Target, a PadR family transcriptional regulator from Cyanophyceae: MALSHAILAAINDCPCSGYDLAKRFDGSVGFFWNATHQQIYRELTKLEEQSQLDARLVQQEHRPDKKIYTLTSKGEETLRSWIE

Starting antibody Fv: VH: QVQLLESGGKLVKPGGSLRLSCAASGFTDNEAPMIWIRQAPGKGLEWISYIGMLGGNKIYADSLMGRFTISRDNAKNSLYLQMNSLRTEDTAVYYCARSEPIYLPGGGIYDAYAHWGQGTLVTVSS VL: DIVMTQSPLSLPVTPGEPASISCRSSQSLVDSAGYNELEWYLQKPGQSPQLLIYLASRRFSGVPDRFSGSGSGTDFTLKISRVEAEDAGVYYCMQNYDSHYTFGGGTKVEIK

The two are predicted to dock like this:
């Protein structure tokens, strides 16, 4: 299973920020992805450019704005076709 | 006033084991990626291990051949390196380093390794 | 692993003169967002490394503006416009693209 598919599956389960996603991947017992925090952000950017994810900027008080990722219909189709 | 402080380096015989510690203080968060780097006497820098924010994701240089284990305890703001089956070529100063997150346009983050400890010397000799 | 090659190995410099250090990677360091994921460090005698430049060209906080980084893809340069005595030490480039981080072999800058 590629990192891209793991990201799509995780966001399909729960839309979240890149920080929250990296934290979820790092917190999972027995998780086997040898991906740095930075590599996860890089893949999110790639998936957004491919229109498989949408991102919405959310303003925060006294903190940098964060992106919240959700699947597009294209991203849902990619995930579905992988499962088949 | 952020600080990283390595400890535990000493003289050990080949085949021995040693545990290094890195204490972090002054950081406003406890959840940044950290790495170990070593420098043999008169040589350059060599990355040896990475650990993610919560300690689940661990990556090692192939040259270690599974002999070292990285871990962290965020409640104690501490990073560890367990070194087993030590060899003379493991003789080096061992540094810990911590990411400084750089926030990019569009919400991206780049991890710059801006924070380093002073290093602790491990000598492996018979 | 990505091989990082630095030149020169040793660079004697007269104070006040410019210095230029080259770093070459065995593959492109450009990420999907277009950033060159390369860092420059200075290790002064008896000290731990300190970050000078990240993303190939951006100075880290507190780094004097006489230090500048440039380059893209596989070829990168660190320049010091007017070398000062405190700039002596070994300079390293590091790729921050692959999970197996690698450093260049170092360039020793000596003040004549």
């Amino acid at each position: 299973m590629a990192l891209s598919h793991a990201i799509l599956a995780a966001i399909n389960d729960c839309p979240c920020s890149g920080y929250d996603l990296a934290k979820r991947f790092d917190g999972s017992v027995g998780f086997f992805w040898n991906a740095t925090h930075q590599q996860i952000y890089r893949e999110l950017t790639k998936l957004e450019e491919q229109s498989q994810l949408d991102a919405r900027l959310v303003q925060q008080e006294h903190r940098p704005d964060k992106k919240i990722y959700t699947l597009t219909s294209k991203g849902e189709e990619t995930l579905r076709s992988w499962i088949e | 006033q952020v600080q990283l402080l390595e400890s535990g380096g000493k003289l050990v015989k080949p085949g021995g084991s040693l545990r290094l510690s890195c204490a972090a203080s002054g950081f406003t968060d406890n959840e940044a990626p950290m790495i170990w780097i070593r420098q043999a006497p008169g040589k350059g820098l060599e990355w040896i291990s990475y650990i993610g924010m919560l300690g689940g994701n661990k990556i090692y240089a192939d040259s270690l051949m599974g002999r070292f284990t990285i871990s962290r305890d965020n409640a104690k703001n501490s990073l560890y390196l367990q070194m087993n089956s030590l060899r003379t070529e493991d003789t080096a100063v061992y540094y810990c380093a911590r990411s400084e997150p750089i926030y990019l346009p569009g919400g991206g983050i780049y991890d710059a390794y801006a924070h380093w400890g002073q290093g602790t010397l491990v000598t492996v000799s018979s | 692993d990505i091989v990082m090659t630095q030149s020169p190995l040793s660079l004697p410099v007269t104070p006040g003169e410019p210095a230029s250090i080259s770093c070459r990677s065995s593959q492109s360091l450009v990420d999907s967002a277009g950033y060159n994921e390369l860092e420059w460090y200075l290790q002064k005698p008896g000290q731990s490394p300190q970050l000078l430049i990240y993303l190939a060209s951006r100075r880290f906080s507190g780094v004097p503006d006489r230090f500048s980084g440039s380059g893209s893809g596989t070829d990168f340069t660190l320049k010091i416009s007017r070398v000062e005595a405190e700039d002596a030490g070994v300079y390293y480039c590091m790729q921050n693209y692959d999970s197996h981080y690698t450093f260049g072999g170092g360039t020793k800058v000596e003040i004549k």

The site spans the target's helical residues Y19, K23, D26, H37, Q38, Y41 and R42, loops around N34 and P64, and strand residue K67. Heavy-chain CDR-H2 meets the D26 side, CDR-H3 reaches from Q38 to K67, and the light chain gathers around R42. Numbering is sequential along each chain. Every structure and outcome here reflects a model's prediction, and none is a lab measurement. Each round modifies the best design so far, called the parent.

Round 1 makes heavy-chain G52K, at a CDR-H2 glycine that grazes target D26. Given this swap, the antibody is predicted to bind far worse. No reliable pose emerges; there may be too little room for a long side chain.

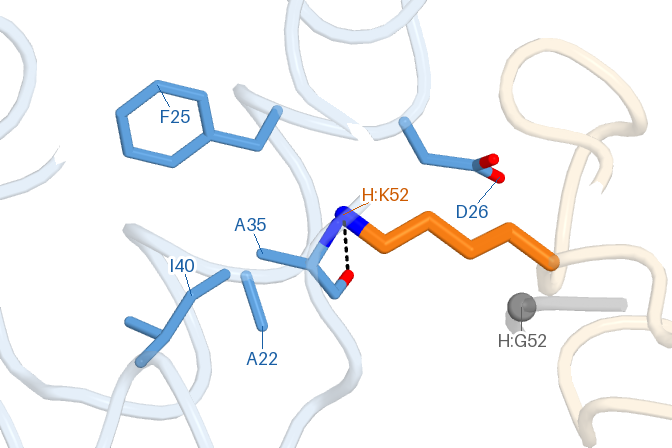
Heavy-chain G52K near target A22, D26 and A35, with the old residue gray, the new one orange and the target blue. The close-ups each come from a single predicted structure, whose polar contacts are dashed; the text counts only contacts that most of the models share.

Round 2 combines heavy-chain M53F and L54K with light-chain A33F. The methionine rests on target Y19, A22 and K23, the leucine lies against K23 and D26, and the alanine brushes T45. Our model suggests that the trio greatly hinders recognition. The pose is uncertain, and no single swap can take the blame.

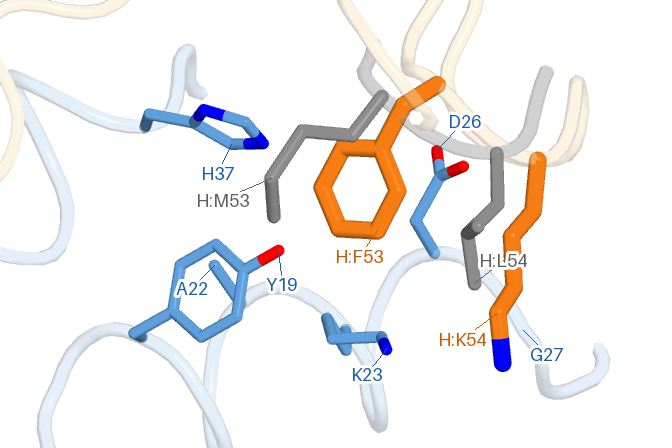
Heavy-chain M53F and L54K near target Y19, K23 and D26.

Round 3 takes heavy-chain L54K alone. Besides its packing, this leucine hydrogen-bonds to target D26 through its backbone. The prediction: a worse binder, with no dependable pose. Lysine may sacrifice nonpolar contact while bringing a like charge near target K23.

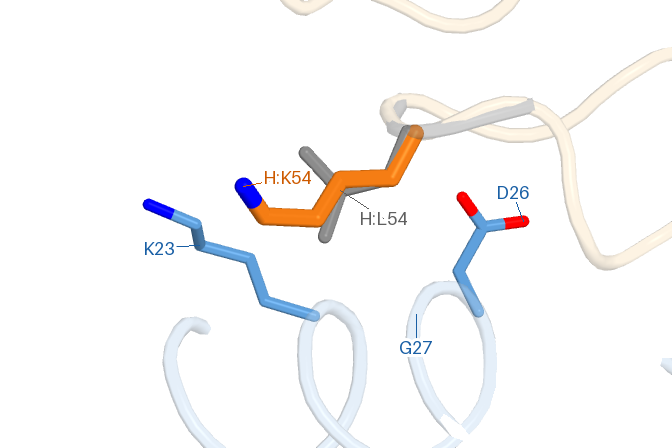
Heavy-chain L54K near target K23, D26 and G27.

Round 4 makes heavy-chain Y50P, G55N and Y110Q. In the parent, Y50 contacts target T36 and hydrogen-bonds to the H37 backbone, G55 bonds to target D26, and Y110 leans on target Q38. With these swaps, binding is expected to weaken. The model cannot place the antibody reliably, and removing either ring or the flexible glycine could be responsible.

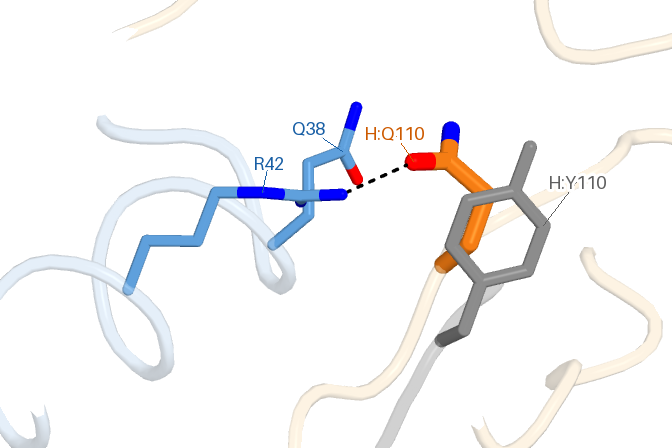
Heavy-chain Y110Q near target Q38 and R42.

Round 5 makes heavy-chain G52D, N57W and G106E. G52 borders target D26, N57 hydrogen-bonds to target D26 and A35, and the G106 backbone bonds to target K67. Our model suggests that the set severely hinders recognition, leaving no trustworthy pose. Crowding and an added acid near target D26 are plausible causes, though neither is isolated.

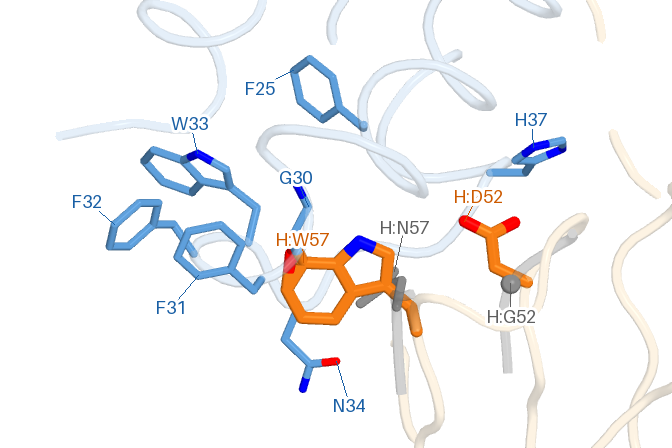
Heavy-chain N57W and G52D near target F25, N34 and H37.

Round 6 makes heavy-chain Y103F, where the CDR-H3 tyrosine sits against target P64. The prediction: no real change in binding, so the parent stays. Phenylalanine touches target R63 and P64, which suggests the hydroxyl is dispensable.

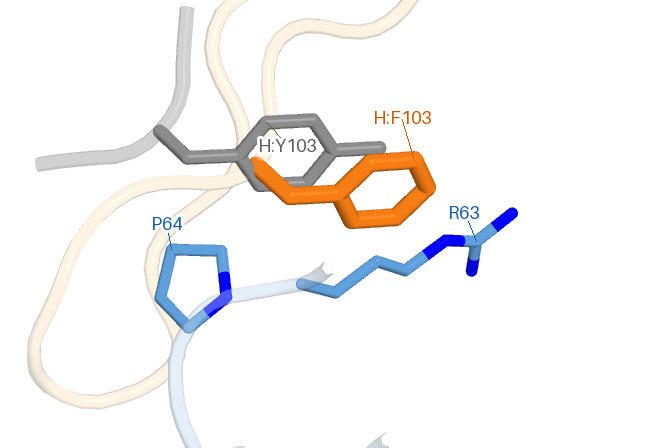
Heavy-chain Y103F near target R63 and P64.

Round 7 makes heavy-chain I109M, at an isoleucine resting on target Y41. The antibody is expected to bind about as before, and the swap is not kept. Methionine also reaches target Y19, but light-chain hydrogen bonds to target Q38 and R42 disappear, perhaps offsetting the gain.

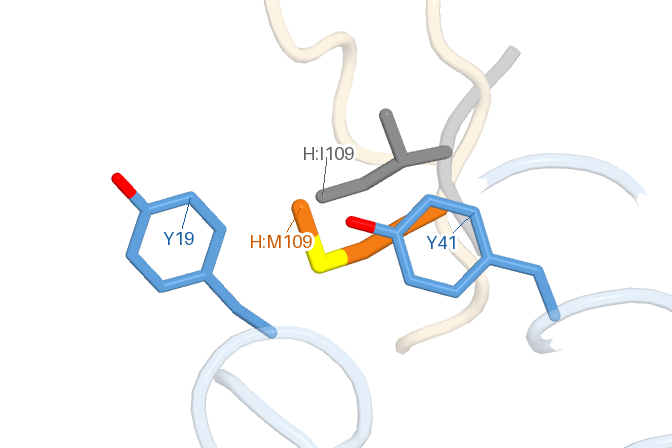
Heavy-chain I109M near target Y19 and Y41.

Round 8 makes heavy-chain Y50R, replacing the tyrosine that meets target T36 and H37. Our model suggests little effect on recognition, and the parent stays. Arginine keeps the T36 contact and forms a salt bridge with target D26, while heavy-chain L54 and G55 lose their backbone bonds to that acid. The trade appears roughly even.

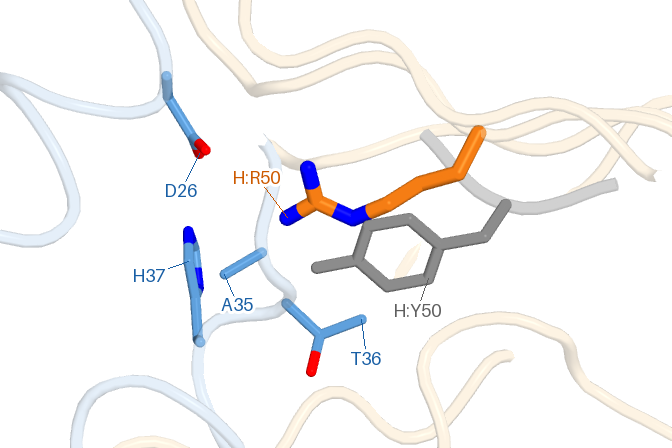
Heavy-chain Y50R near target D26, T36 and H37.

Round 9 makes heavy-chain G108D, at a CDR-H3 glycine with no lasting target contact. The prediction: a better binder, which becomes the parent. Aspartate forms a salt bridge with target K67. That pairing seems to outweigh the nearby negative charge of target E48 and the loss of hydrogen bonds from light-chain S32 and N96.

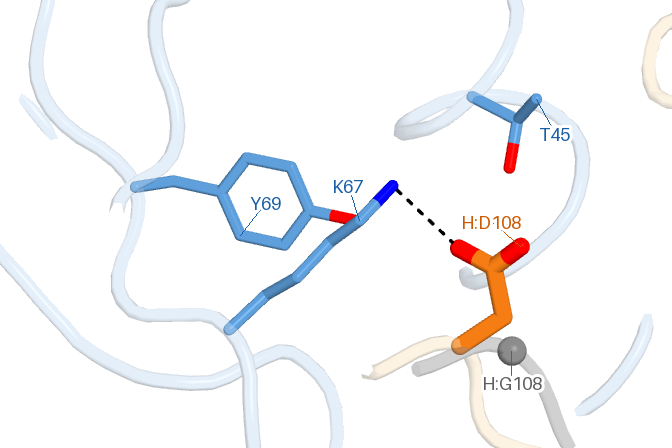
Heavy-chain G108D near target T45, K67 and Y69.

Round 10 makes heavy-chain P101I, where proline lies against target Y19. With isoleucine the antibody is predicted to bind better, and the swap is carried forward. The Y19 contact persists, heavy-chain Y103 reaches target Q60 and light-chain A33 settles on target T45, although heavy-chain D111 leaves target H37. Releasing proline's backbone constraint may let the loop fit better while keeping a nonpolar surface against the ring.

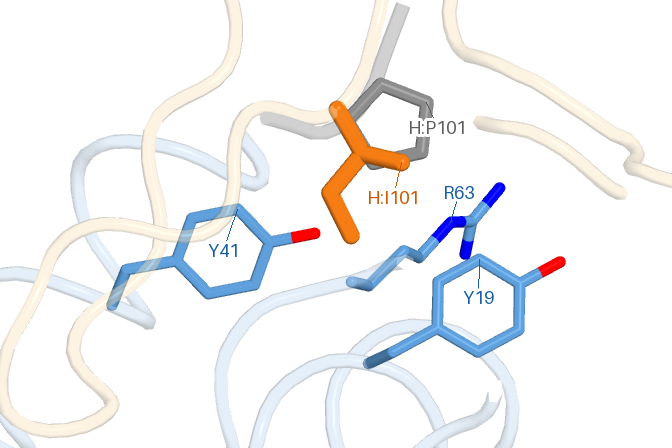
Heavy-chain P101I near target Y19, Y41 and R63.

Round 11 makes heavy-chain G107V, at a glycine skimming target L57, D65, K66 and K67. Our model suggests that this strongly hinders recognition. Valine sits on target Y41 instead, and heavy-chain I101 loses target Y19 as the interface rearranges. A branched side chain probably cannot fit the loop's original path.

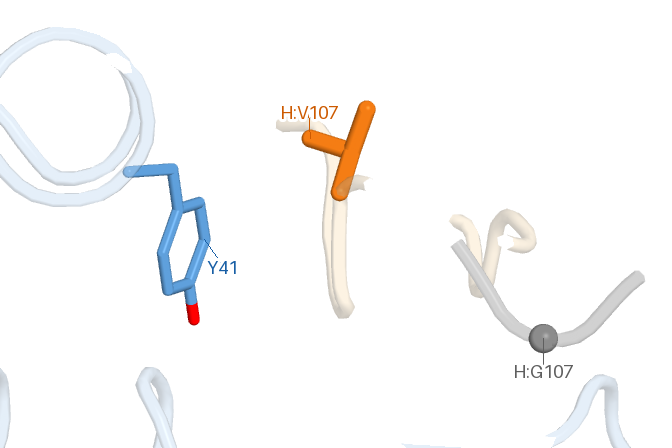
Heavy-chain G107V near target Y41, with the old binder laid onto the new pose.

Round 12 combines heavy-chain Y50T and I59K with light-chain D98I. The tyrosine meets target T36 and H37, the isoleucine covers N34, and the aspartate grazes Q39. The prediction: a worse binder. Threonine makes no consistent contact, while the new lysine and isoleucine only brush target N34 and T36, respectively. Lost packing and lost CDR-H2 backbone bonds to target D26 may both contribute.

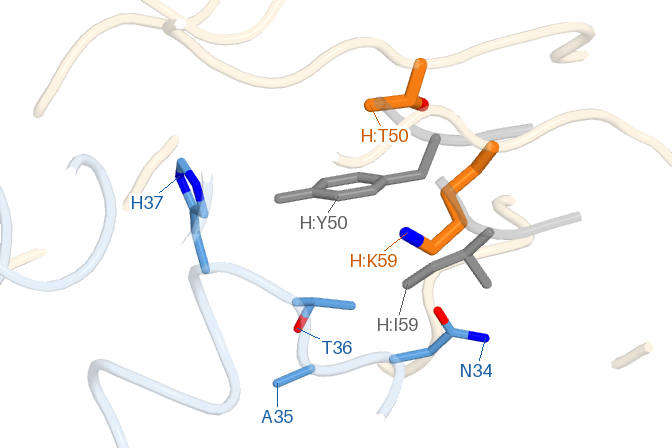
Heavy-chain I59K and Y50T near target N34, T36 and H37.

Round 13 combines heavy-chain N30W and I109L with light-chain E37G. The asparagine has no stable contact, the isoleucine nests against target G18, Y19 and Y41, and the glutamate pairs with target R42. Given these swaps, the antibody is predicted to bind better, and all three enter the parent. Tryptophan lies against target Y19 and R63, and leucine retains the isoleucine's contacts. Glycine gives up the R42 salt bridge, but light-chain D31 forms one instead. The added aromatic surface may help, though the credit cannot be divided.

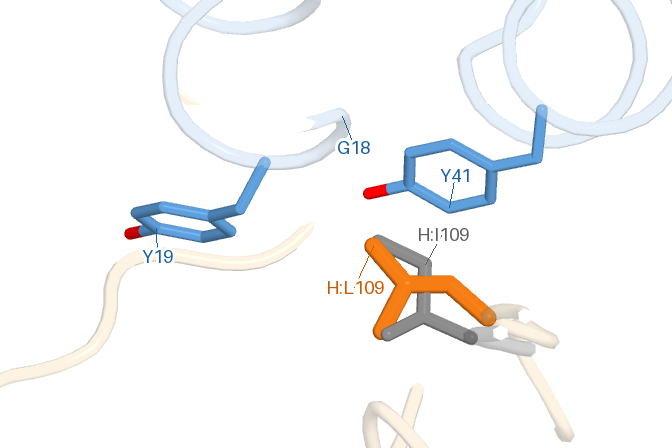
Heavy-chain I109L near target G18, Y19 and Y41.

Round 14 makes heavy-chain K58R, at a lysine just within reach of target N34. Our model suggests that recognition is essentially unaffected, so the parent stays. Arginine is equally peripheral and carries the same charge, which probably explains the tie.

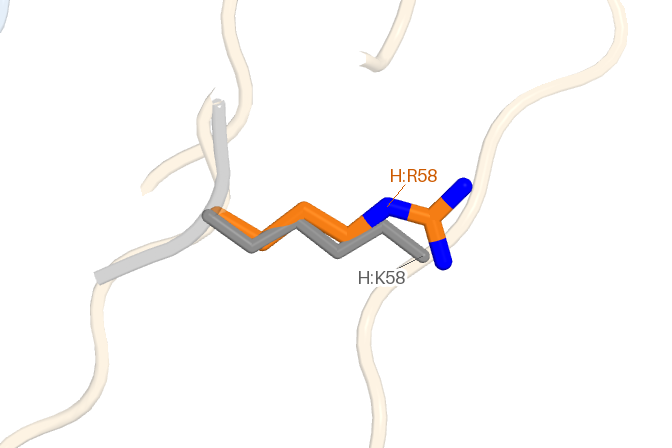
Heavy-chain K58R, with no target residue near enough to draw.

Round 15 makes light-chain N96S, where the CDR-L3 backbone hydrogen-bonds to target R42. The prediction: a worse binder. Serine only grazes target Q38, and R42 loses both that bond and its salt bridge with light-chain D31. Asparagine may help shape the loops around this arginine.

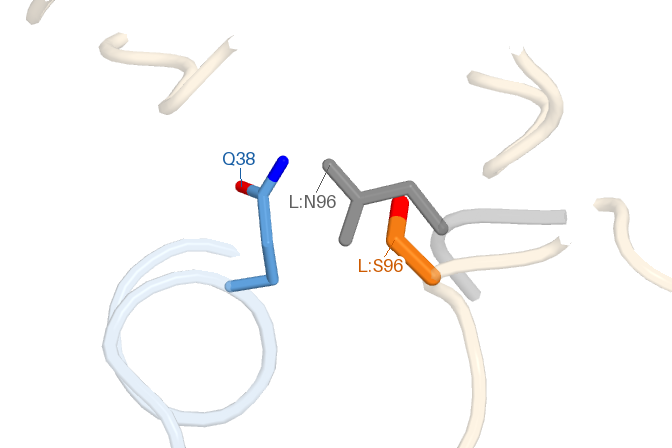
Light-chain N96S near target Q38.

Round 16 makes light-chain V30L, at a valine with no regular target contact. The antibody is expected to bind much the same, and the swap is dropped. Leucine also stays clear of the target, so its extra bulk presumably adds little.

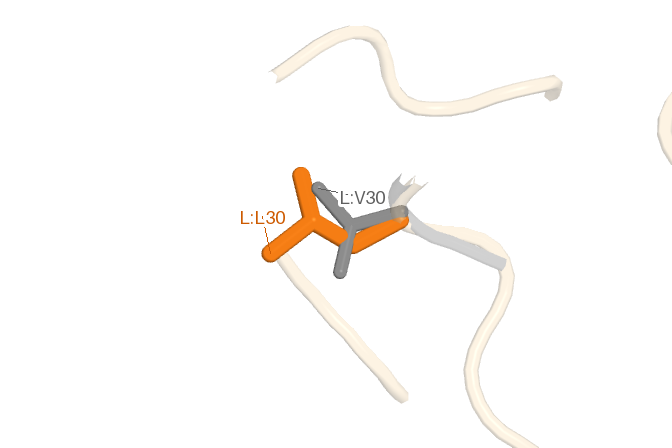
Light-chain V30L, with no target residue near enough to draw.

Round 17 makes heavy-chain Y103P, at a tyrosine now lying along target P64 and K66. Our model suggests that this hinders recognition. Proline keeps P64 but loses K66, and heavy-chain L109 leaves target G18. Since phenylalanine is tolerated, the cost may come from losing the aromatic ring or constraining the backbone.

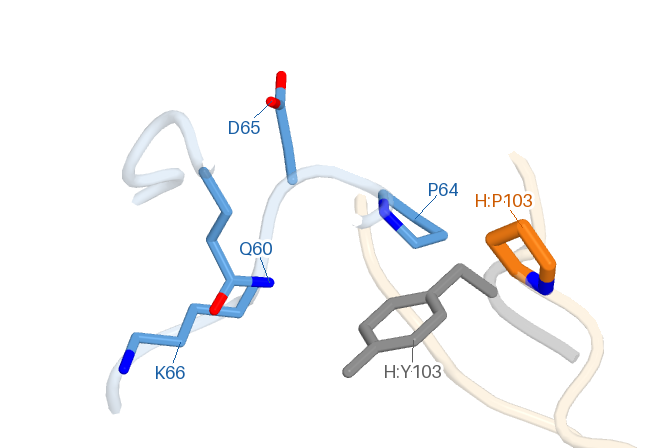
Heavy-chain Y103P near target Q60, P64 and K66.

Round 18 makes heavy-chain G55H, at a glycine whose backbone hydrogen-bonds to target D26. The prediction: a worse binder. Histidine merely brushes that acid, and heavy-chain L54 loses its bond to target D26 and its contact with K23. The turn probably relies on backbone angles that suit glycine.

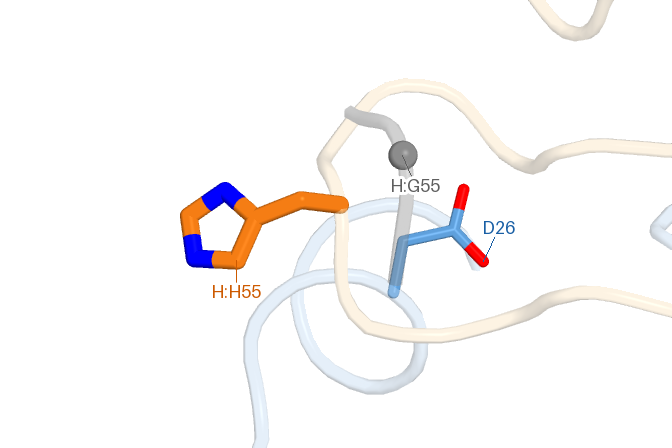
Heavy-chain G55H near target D26.

The best design comes from round 13 and carries heavy-chain N30W, P101I, G108D and I109L with light-chain E37G. It is predicted to bind far better than the start, with a confidently modelled interface.

Final sequence: VH: QVQLLESGGKLVKPGGSLRLSCAASGFTDWEAPMIWIRQAPGKGLEWISYIGMLGGNKIYADSLMGRFTISRDNAKNSLYLQMNSLRTEDTAVYYCARSEIIYLPGGDLYDAYAHWGQGTLVTVSS VL: DIVMTQSPLSLPVTPGEPASISCRSSQSLVDSAGYNGLEWYLQKPGQSPQLLIYLASRRFSGVPDRFSGSGSGTDFTLKISRVEAEDAGVYYCMQNYDSHYTFGGGTKVEIK

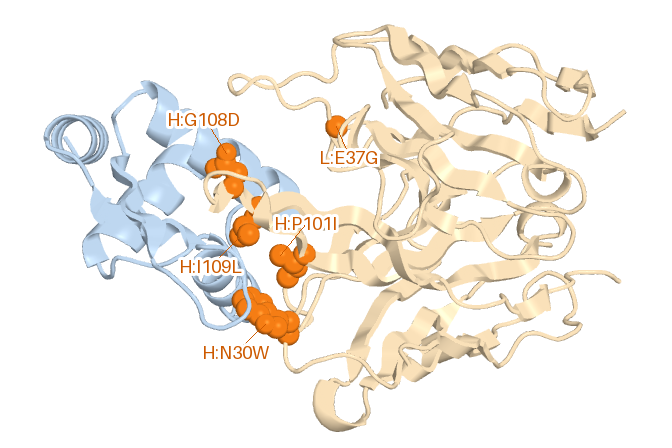
The final complex, with the target pale blue, the binder pale orange and side chains that differ from the start as orange spheres.

The predictions favor a binder that surrounds target D26 with backbone hydrogen bonds from heavy-chain positions 54 to 57, keeping glycine at 52 and 55 and leucine at 54. Around target Y19 and Y41, they favor nonpolar heavy-chain side chains: isoleucine at 101, leucine, isoleucine or methionine at 109, and possibly tryptophan at 30. The heavy chain also does well with aspartate at 108 facing target K67, an aromatic ring at 103 against target P64, and tyrosine or arginine at 50 reaching target T36. Target R42 appears best served by an acidic light-chain partner, with light-chain N96 retained. The swaps to avoid in the heavy chain are added bulk at 52, 55 or 107, lysine at 54 and proline at 103.